# Fitting a minibinder to a rubrerythrin domain

The surface this binder covers is mostly helical, with a strip of aromatic and aliphatic side chains flanked by charged and polar ones. It belongs to a rubrerythrin diiron-binding domain-containing protein from Lachnospiraceae.

Target sequence: MTEEIKNIFMEAQKGELDAVIMYNMLADAMGSENKEIAESLRKIAKDEGKHAAIFKKLTGEAVVPDDAQAKYVCGLLPAIGAKTLFANMAKGEYDSIEKFKGLQDEYPELRVIVEDEPKHGDALIKMSEITG

The starting minibinder, 89 residues long: MSKVEQFKDAWFNSDSKKEMVARMKKVLRSLPWDKEEFHRNILEMIAFLKKNKKDKKLDILLSTAREAVENDDSRSNIKWPFSFALSHL

Here is the predicted structure of the unmutated complex.
Amino acid sequence: MTEEIKNIFMEAQKGELDAVIMYNMLADAMGSENKEIAESLRKIAKDEGKHAAIFKKLTGEAVVPDDAQAKYVCGLLPAIGAKTLFANMAKGEYDSIEKFKGLQDEYPELRVIVEDEPKHGDALIKMSEITG
Amino acid sequence: MSKVEQFKDAWFNSDSKKEMVARMKKVLRSLPWDKEEFHRNILEMIAFLKKNKKDKKLDILLSTAREAVENDDSRSNIKWPFSFALSHL
Repeated sequence: MTEEIKNIFMEAQKGELDAVIMYNMLADAMGSENKEIAESLRKIAKDEGKHAAIFKKLTGEAVVPDDAQAKYVCGLLPAIGAKTLFANMAKGEYDSIEKFKGLQDEYPELRVIVEDEPKHGDALIKMSEITG
Repeated sequence: MSKVEQFKDAWFNSDSKKEMVARMKKVLRSLPWDKEEFHRNILEMIAFLKKNKKDKKLDILLSTAREAVENDDSRSNIKWPFSFALSHL
């Protein structure tokens, strides 16, 4: 594993762990009046945890997550609105796999991640449409 | 061409908004690992966007990324809000 590839996977590992916190905290913020959205967000959080485990196996290192991304997203909800928030998050999910371009042959473990992230994007687009 | 020049080129010379954002996110992924160089590039790109697009929601998003730089936050905690702002373009 080259240093560049290890850096990519180390960043992705932290990103997935931060995303678990973010999606669960956002689900809590949506509450019982948005039950369908909250359940979908928690399902994404569960997938991000599985992805973090894949990266940990690849890097061989533990990474400490933080709640900065979660706090940022939850703080944005009143400022830009749920529709905009979910639409922007969806674009982030679709774009997240670009850093793995050309790596899936050497690292076939990435294929499940590359398959899942567009599904998360689709779910977020649906959430954006529900709230619009 | 420098990273900031590549970023500006994406703004002026892309064939679509989708291409522009994809190119900008590619520049973001390619920024130097050196912390001072990374911070300088992010701040210059933020300043460029603030000058060239007047959008209230974008200003909020860019200010969050700038604050992360000013607070000496981690690379990922700076990249994520900036990438999120790019998704808003």

All structures and binding effects here are computed, with none measured in an experiment. Each step makes one or more swaps in the working design, the best binder so far, and is compared with it.

## Step 1: What do S74R, F84R and S87M do?

Prediction: The calculation strongly disfavors them, and the starting design stays.

The binder's F84, on helix 5, normally nestles among target L76, I80, L85, N88 and M89. Arginine plausibly suits that largely oily site poorly, but the variant has no reliable pose, and the serine swaps may contribute.

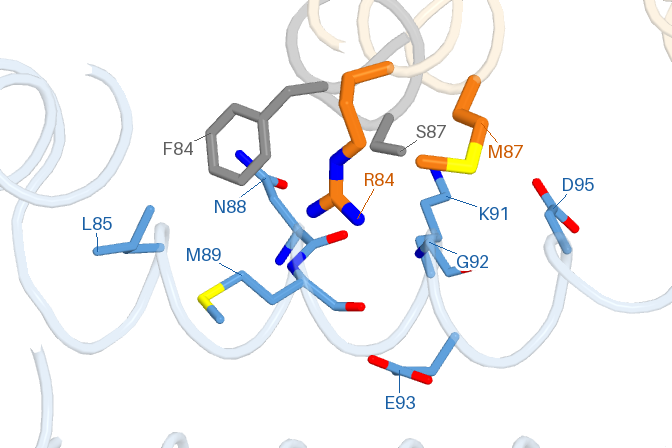
F84R and S87M near target L85, N88, M89 and K91, with old side chains gray, new ones orange and target residues blue. Throughout, dashed lines are the polar contacts of just the one model drawn; a bond that most other predictions lack is treated as absent in the text.

## Step 2: How do R75L, N77D and K79L fare?

Prediction: Predicted affinity is much lower, with no dependable placement of the binder.

On helix 5, R75 and K79 form salt bridges with target E11, while N77 hydrogen-bonds to target K14 and D66. Leucines cannot pair with glutamate, and aspartate may repel D66.

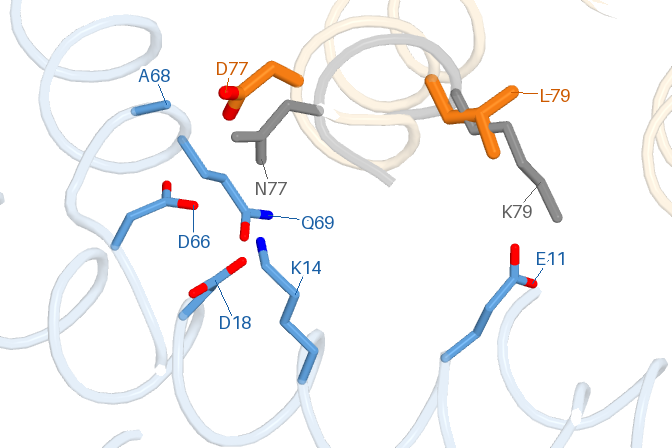
N77D and K79L, overlaid on the earlier pose beside target E11, K14 and D66.

## Step 3: What follows from R66E and H88Q?

Prediction: Predicted affinity is about the same, so neither is kept.

Binder position 66, on helix 4, has no lasting target contact with either charge. Q88 adds a hydrogen bond to target N88, but some packing elsewhere on helix 5 disappears, perhaps offsetting it.

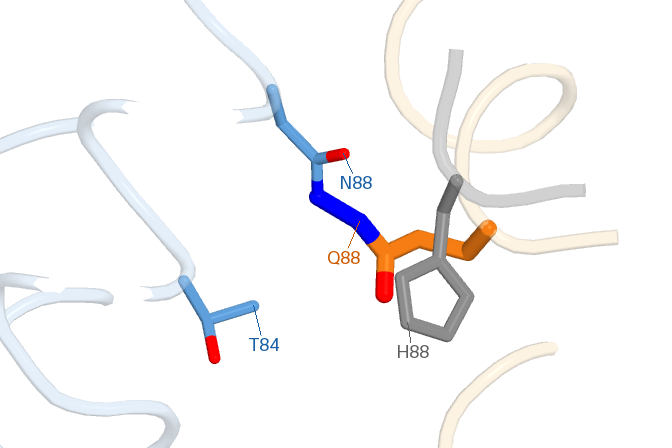
H88Q beside target T84 and N88.

## Step 4: What about K25H, K79Q and W80L?

Prediction: These swaps are predicted to destabilize the complex greatly.

The binder's K25 and K79 pair with target D95 and E11, and W80 rests against target M22, Q69, Y72 and V73. Removing charges while shrinking that ring probably costs too much, though the variant's pose is too uncertain to show how.

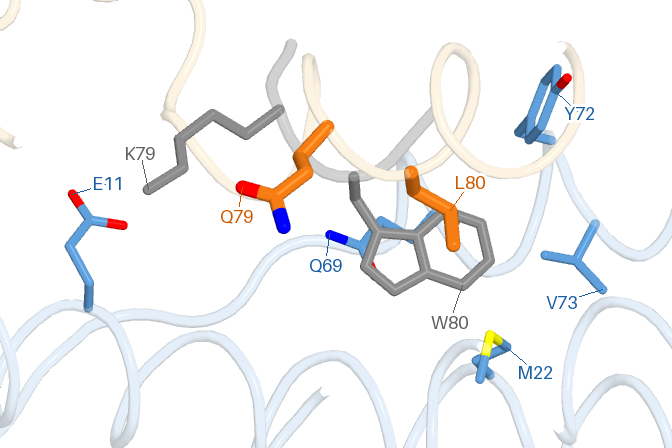
W80L and K79Q with target E11, M22, Q69, Y72 and V73.

## Step 5: What does L61I do?

Prediction: Predicted affinity is much higher, and L61I enters the working design.

This helix 4 side chain shifts its contact from target L76 to I80. Elsewhere, binder N77 reaches target A68, and binder H88 hydrogen-bonds to target N88. Isoleucine is similarly hydrophobic but branches nearer the backbone, so its shape may seat the helices better.

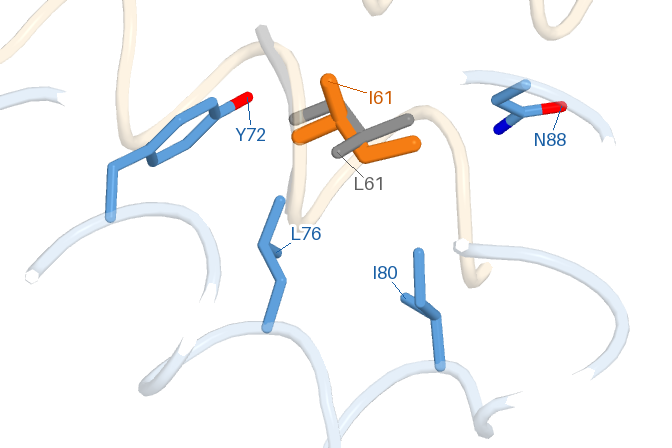
L61I with target Y72, L76, I80 and N88.

## Step 6: How do K25N, N77K and K79A fare?

Prediction: The trio is heavily disfavored by the calculation.

The binder's salt bridges to target D95 and E11 vanish, including that of the unchanged R75. K77 still touches target A68 but lacks asparagine's hydrogen bonds to K14 and D66. This broad loss of polar pairing is the likely cause.

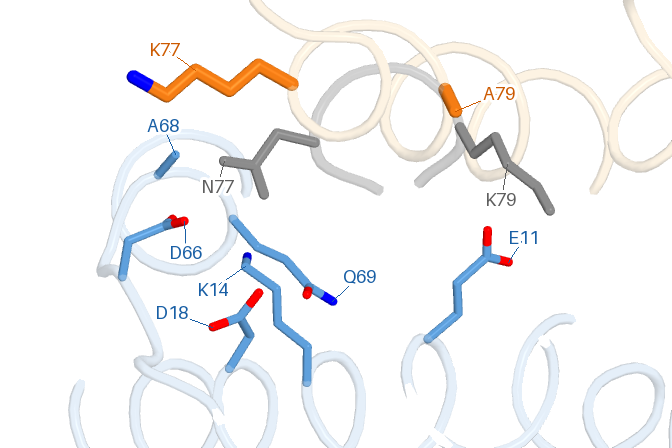
N77K and K79A near target E11, K14, D66 and A68.

## Step 7: What happens with N77K and F84E?

Prediction: The pair is predicted to destabilize the complex severely, leaving no trustworthy pose.

Glutamate brings a charge to where binder F84 meets the target's hydrophobic strip, and lysine replaces a hydrogen-bond partner of the positive target K14. Either could be costly.

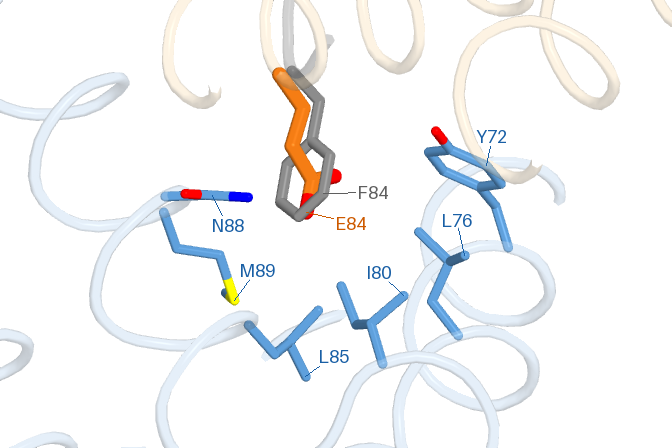
F84E, superimposed on the earlier pose among target L76, I80, L85 and M89.

## Step 8: What comes of W80F?

Prediction: Predicted affinity is lower, so tryptophan stays.

Phenylalanine keeps the contacts with target M22, Q69 and V73 and adds Y72, but cannot donate tryptophan's hydrogen bond to Q69. Binder F84 also loses touch with target M89. In this version of helix 5, the smaller ring seems to fit less well.

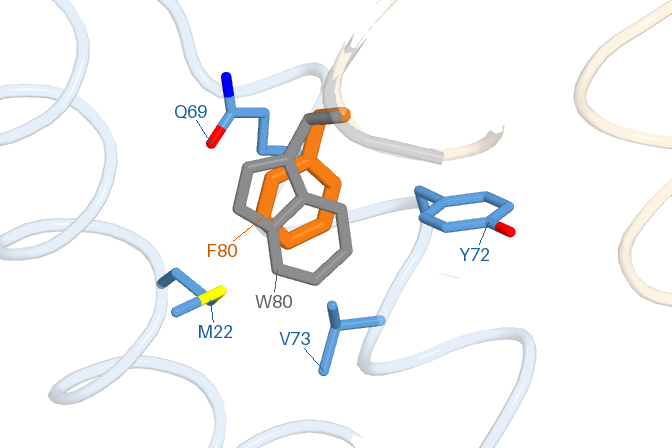
W80F among target M22, Q69, Y72 and V73.

## Step 9: What about R75D and S87T?

Prediction: The calculation disfavors the pair.

T87 preserves serine's contacts with target N88 and K91. D75, however, gives up the salt bridge to target E11, and neighboring binder S76 loses its hydrogen bond to target K14. The charge reversal is the likelier culprit, though it is not tested alone.

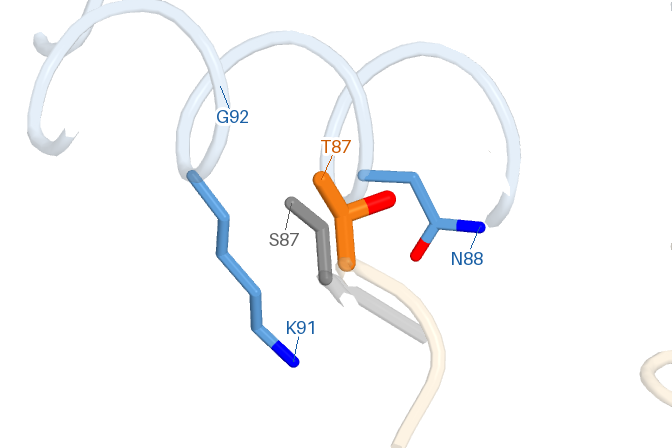
S87T beside target N88, K91 and G92.

## Step 10: What does I61N do?

Prediction: Predicted affinity is far lower, and isoleucine remains.

Binder I61 leans against target I80, whereas the asparagine variant cannot be placed with confidence. An amide of similar size probably pays for leaving water without finding a polar partner on this greasy surface.

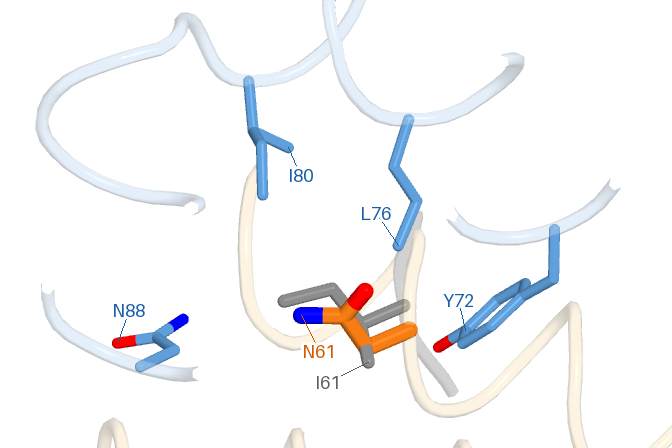
I61N, overlaid on the earlier pose near target Y72, L76 and I80.

## Step 11: How does N71K fare?

Prediction: The calculation is essentially indifferent, and the swap is set aside.

Neither side chain holds a steady contact with the target from this helix 4 position, so the added charge presumably faces solvent.

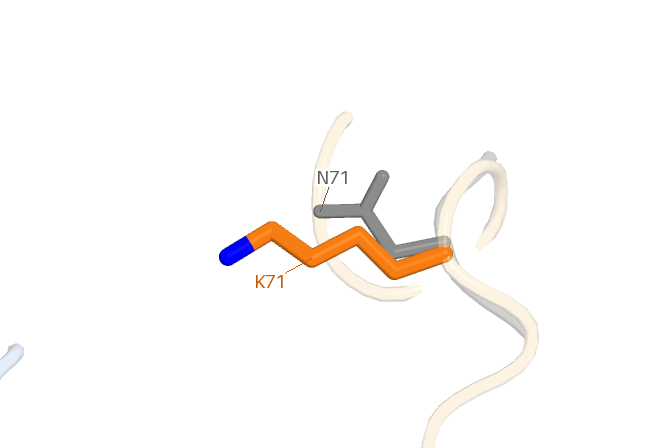
N71K, with no target residue near enough to draw.

## Step 12: What follows from R29V, D73V and K79H?

Prediction: Together they are predicted to destabilize the complex sharply.

Beforehand, binder R29 lies against target K99, loop residue D73 grazes target A68, and K79 pairs with target E11. Valine and histidine remove these charges wholly or mostly, but without a credible pose the contacts cannot assign blame.

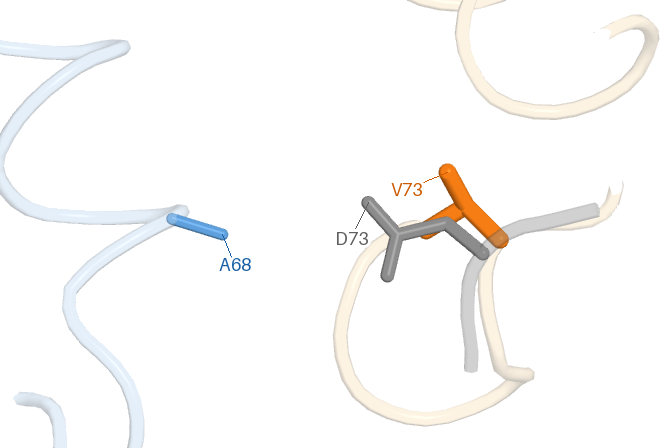
D73V, laid onto the earlier pose beside target A68.

## Step 13: What happens with W80F and P81L?

Prediction: The pair is favored by the calculation, and both join the working design.

F80 contacts target M22, Q69 and V73, while L81, like proline, meets target Y72. Binder W33 gains contacts with target E4 and I8, although hydrogen bonds to target K14 are lost. Since W80F alone is disfavored in step 8, P81L makes the difference. Leucine may help by restoring a helical backbone NH and offering more hydrophobic surface.

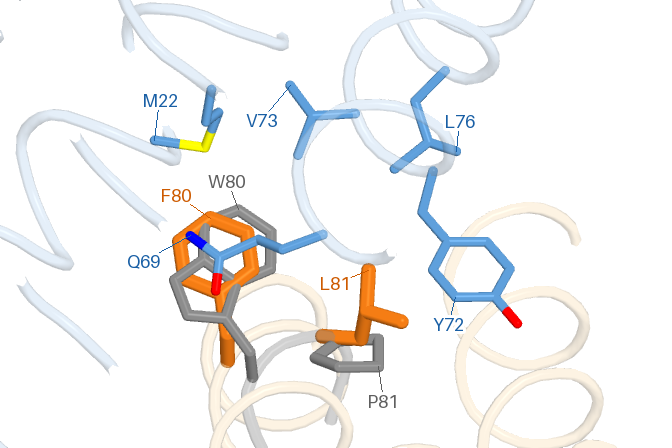
W80F and P81L with target M22, Q69, Y72, V73 and L76.

## Step 14: What do R29Y and I60V do?

Prediction: They lower predicted affinity and are dropped.

On helix 2, R29 stretches along target E98 and K99, where tyrosine finds no stable contact. The shorter V60 still skims target L76 and A79 but no longer I80. Lost reach at either position might contribute.

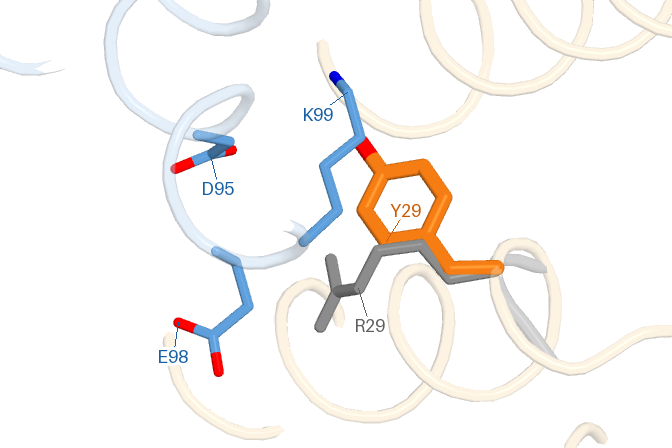
R29Y near target D95, E98 and K99.

## Step 15: How do D73E, N77T and K79R fare?

Prediction: The set is predicted to stabilize the complex, and all three carry forward.

E73 retains the hydrogen bond to target Y72, and R79 the salt bridge to target E11. T77 trades a hydrogen bond with target D66 for packing against A68, Q69 and Y72, while binder S76 regains its bond to target K14. A closer fit around the start of helix 5 may explain the gain, but no swap is isolated.

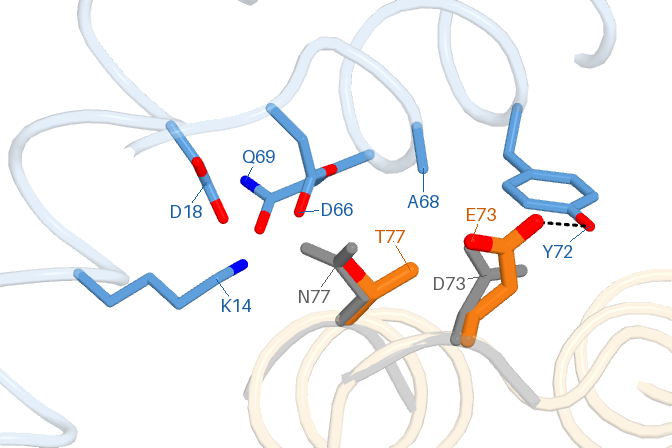
N77T and D73E with target K14, D66, A68, Q69 and Y72.

## Step 16: What comes of R79A and F80Y?

Prediction: Predicted affinity holds roughly level, so the working design stands.

Y80 touches target M22, Q69 and V73 just as phenylalanine does. Alanine forfeits the salt bridge to target E11, suggesting that it is dispensable here, perhaps because binder R75 also pairs with E11.

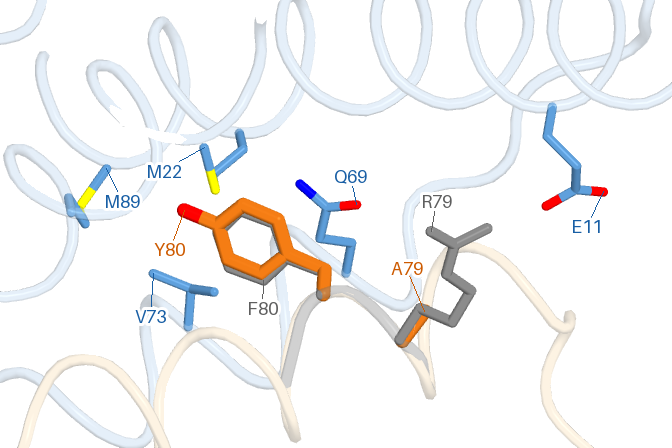
F80Y and R79A with target E11, M22, Q69 and V73.

## Step 17: What about K35R and H88Q?

Prediction: The calculation shows no clear preference, and neither is adopted.

Binder position 35, on helix 3, stays out of steady contact. Glutamine preserves histidine's hydrogen bond to target N88 with less packing, so either polar side chain seems adequate.

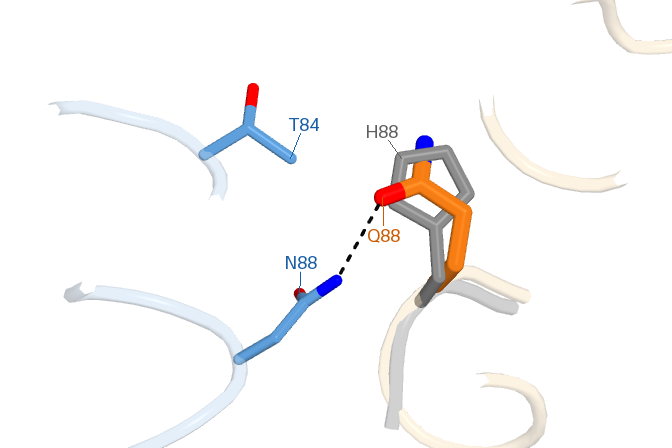
H88Q next to target T84 and N88.

## Step 18: What do W33R and I60W do?

Prediction: The complex is predicted to be about as stable, and the working design is unchanged.

In its loop, W33 contacts target E4, N7, I8 and E11, whereas arginine only brushes N7. Binder R29 loses its contacts too. Meanwhile, position 60 shifts from target I80 to A79, and I61 picks up target L76. The contacts do not settle whether these gains compensate or the losses matter little.

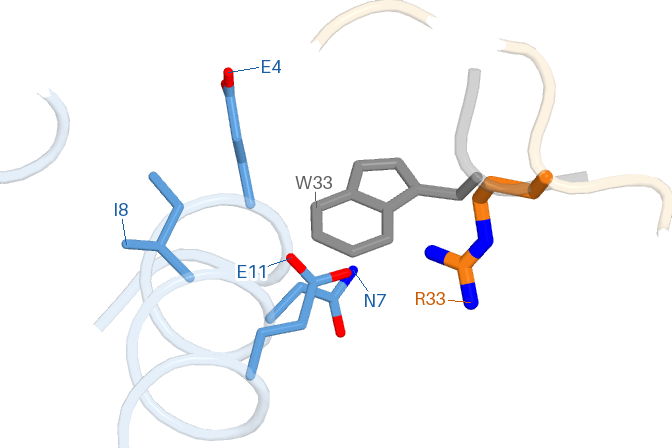
W33R near target E4, N7, I8 and E11.

## Step 19: What happens with K57V, I60L and F84L?

Prediction: Predicted affinity scarcely moves, and the swaps are not retained.

V57 loses lysine's hydrogen bonds to target I80 and T84 but still touches I80, while L60 spans target A79 and I80. L84 keeps target L85, N88 and M89 but releases L76 and I80. Preserving hydrophobic cover may be enough.

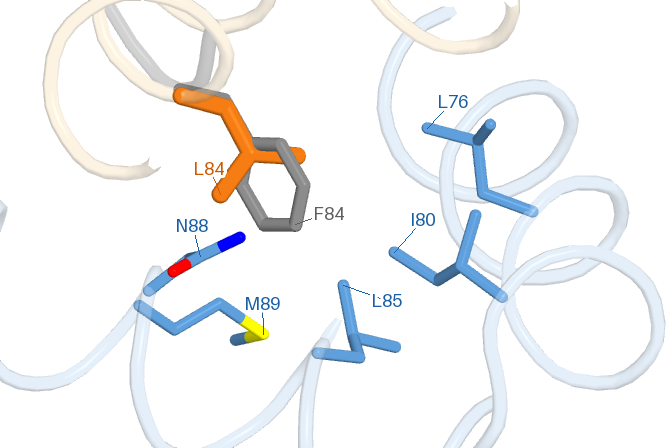
F84L among target L76, I80, L85, N88 and M89.

## The design with L61I, D73E, N77T, K79R, W80F and P81L

The best design overall comes from step 15, with a predicted affinity far above the start's and a confidently modelled interface.

Its sequence: MSKVEQFKDAWFNSDSKKEMVARMKKVLRSLPWDKEEFHRNILEMIAFLKKNKKDKKLDIILSTAREAVENDESRSTIRFLFSFALSHL

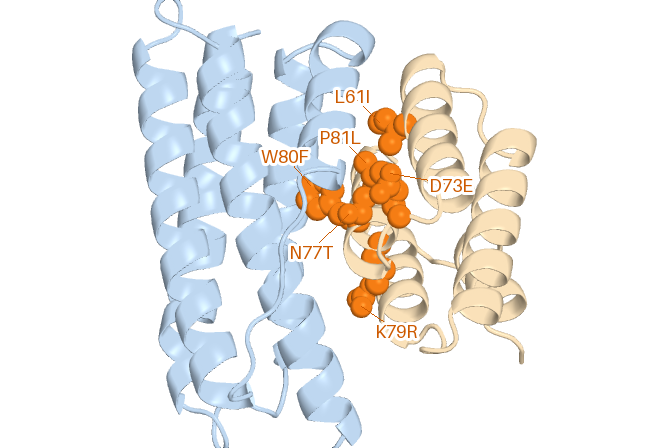
The whole final complex, with the target pale blue, the binder pale orange and side chains that differ from the start as orange spheres.

## What this target wants from a binder

The predictions favor a hydrophobic center on binder helices 4 and 5. The clearest evidence supports isoleucine at 61, against target I80, and leucine at 81, against target Y72, tested alongside F80. Binder position 80 suits an aromatic ring beside target M22 and V73. Position 84 suits a nonpolar side chain beside target L85 and M89, either phenylalanine or, in one combination, leucine.

Around that center, the favored designs keep the positive K25 and R75 opposite target D95 and E11, and the best has E73 and T77 beside target Y72. These preferences rest on grouped swaps and are less certain. Binder positions 35, 66, 71 and 88 appear tolerant of the swaps tried.

The calculations argue against asparagine at 61, charges at 84, and stripping several polar partners from the rim at once.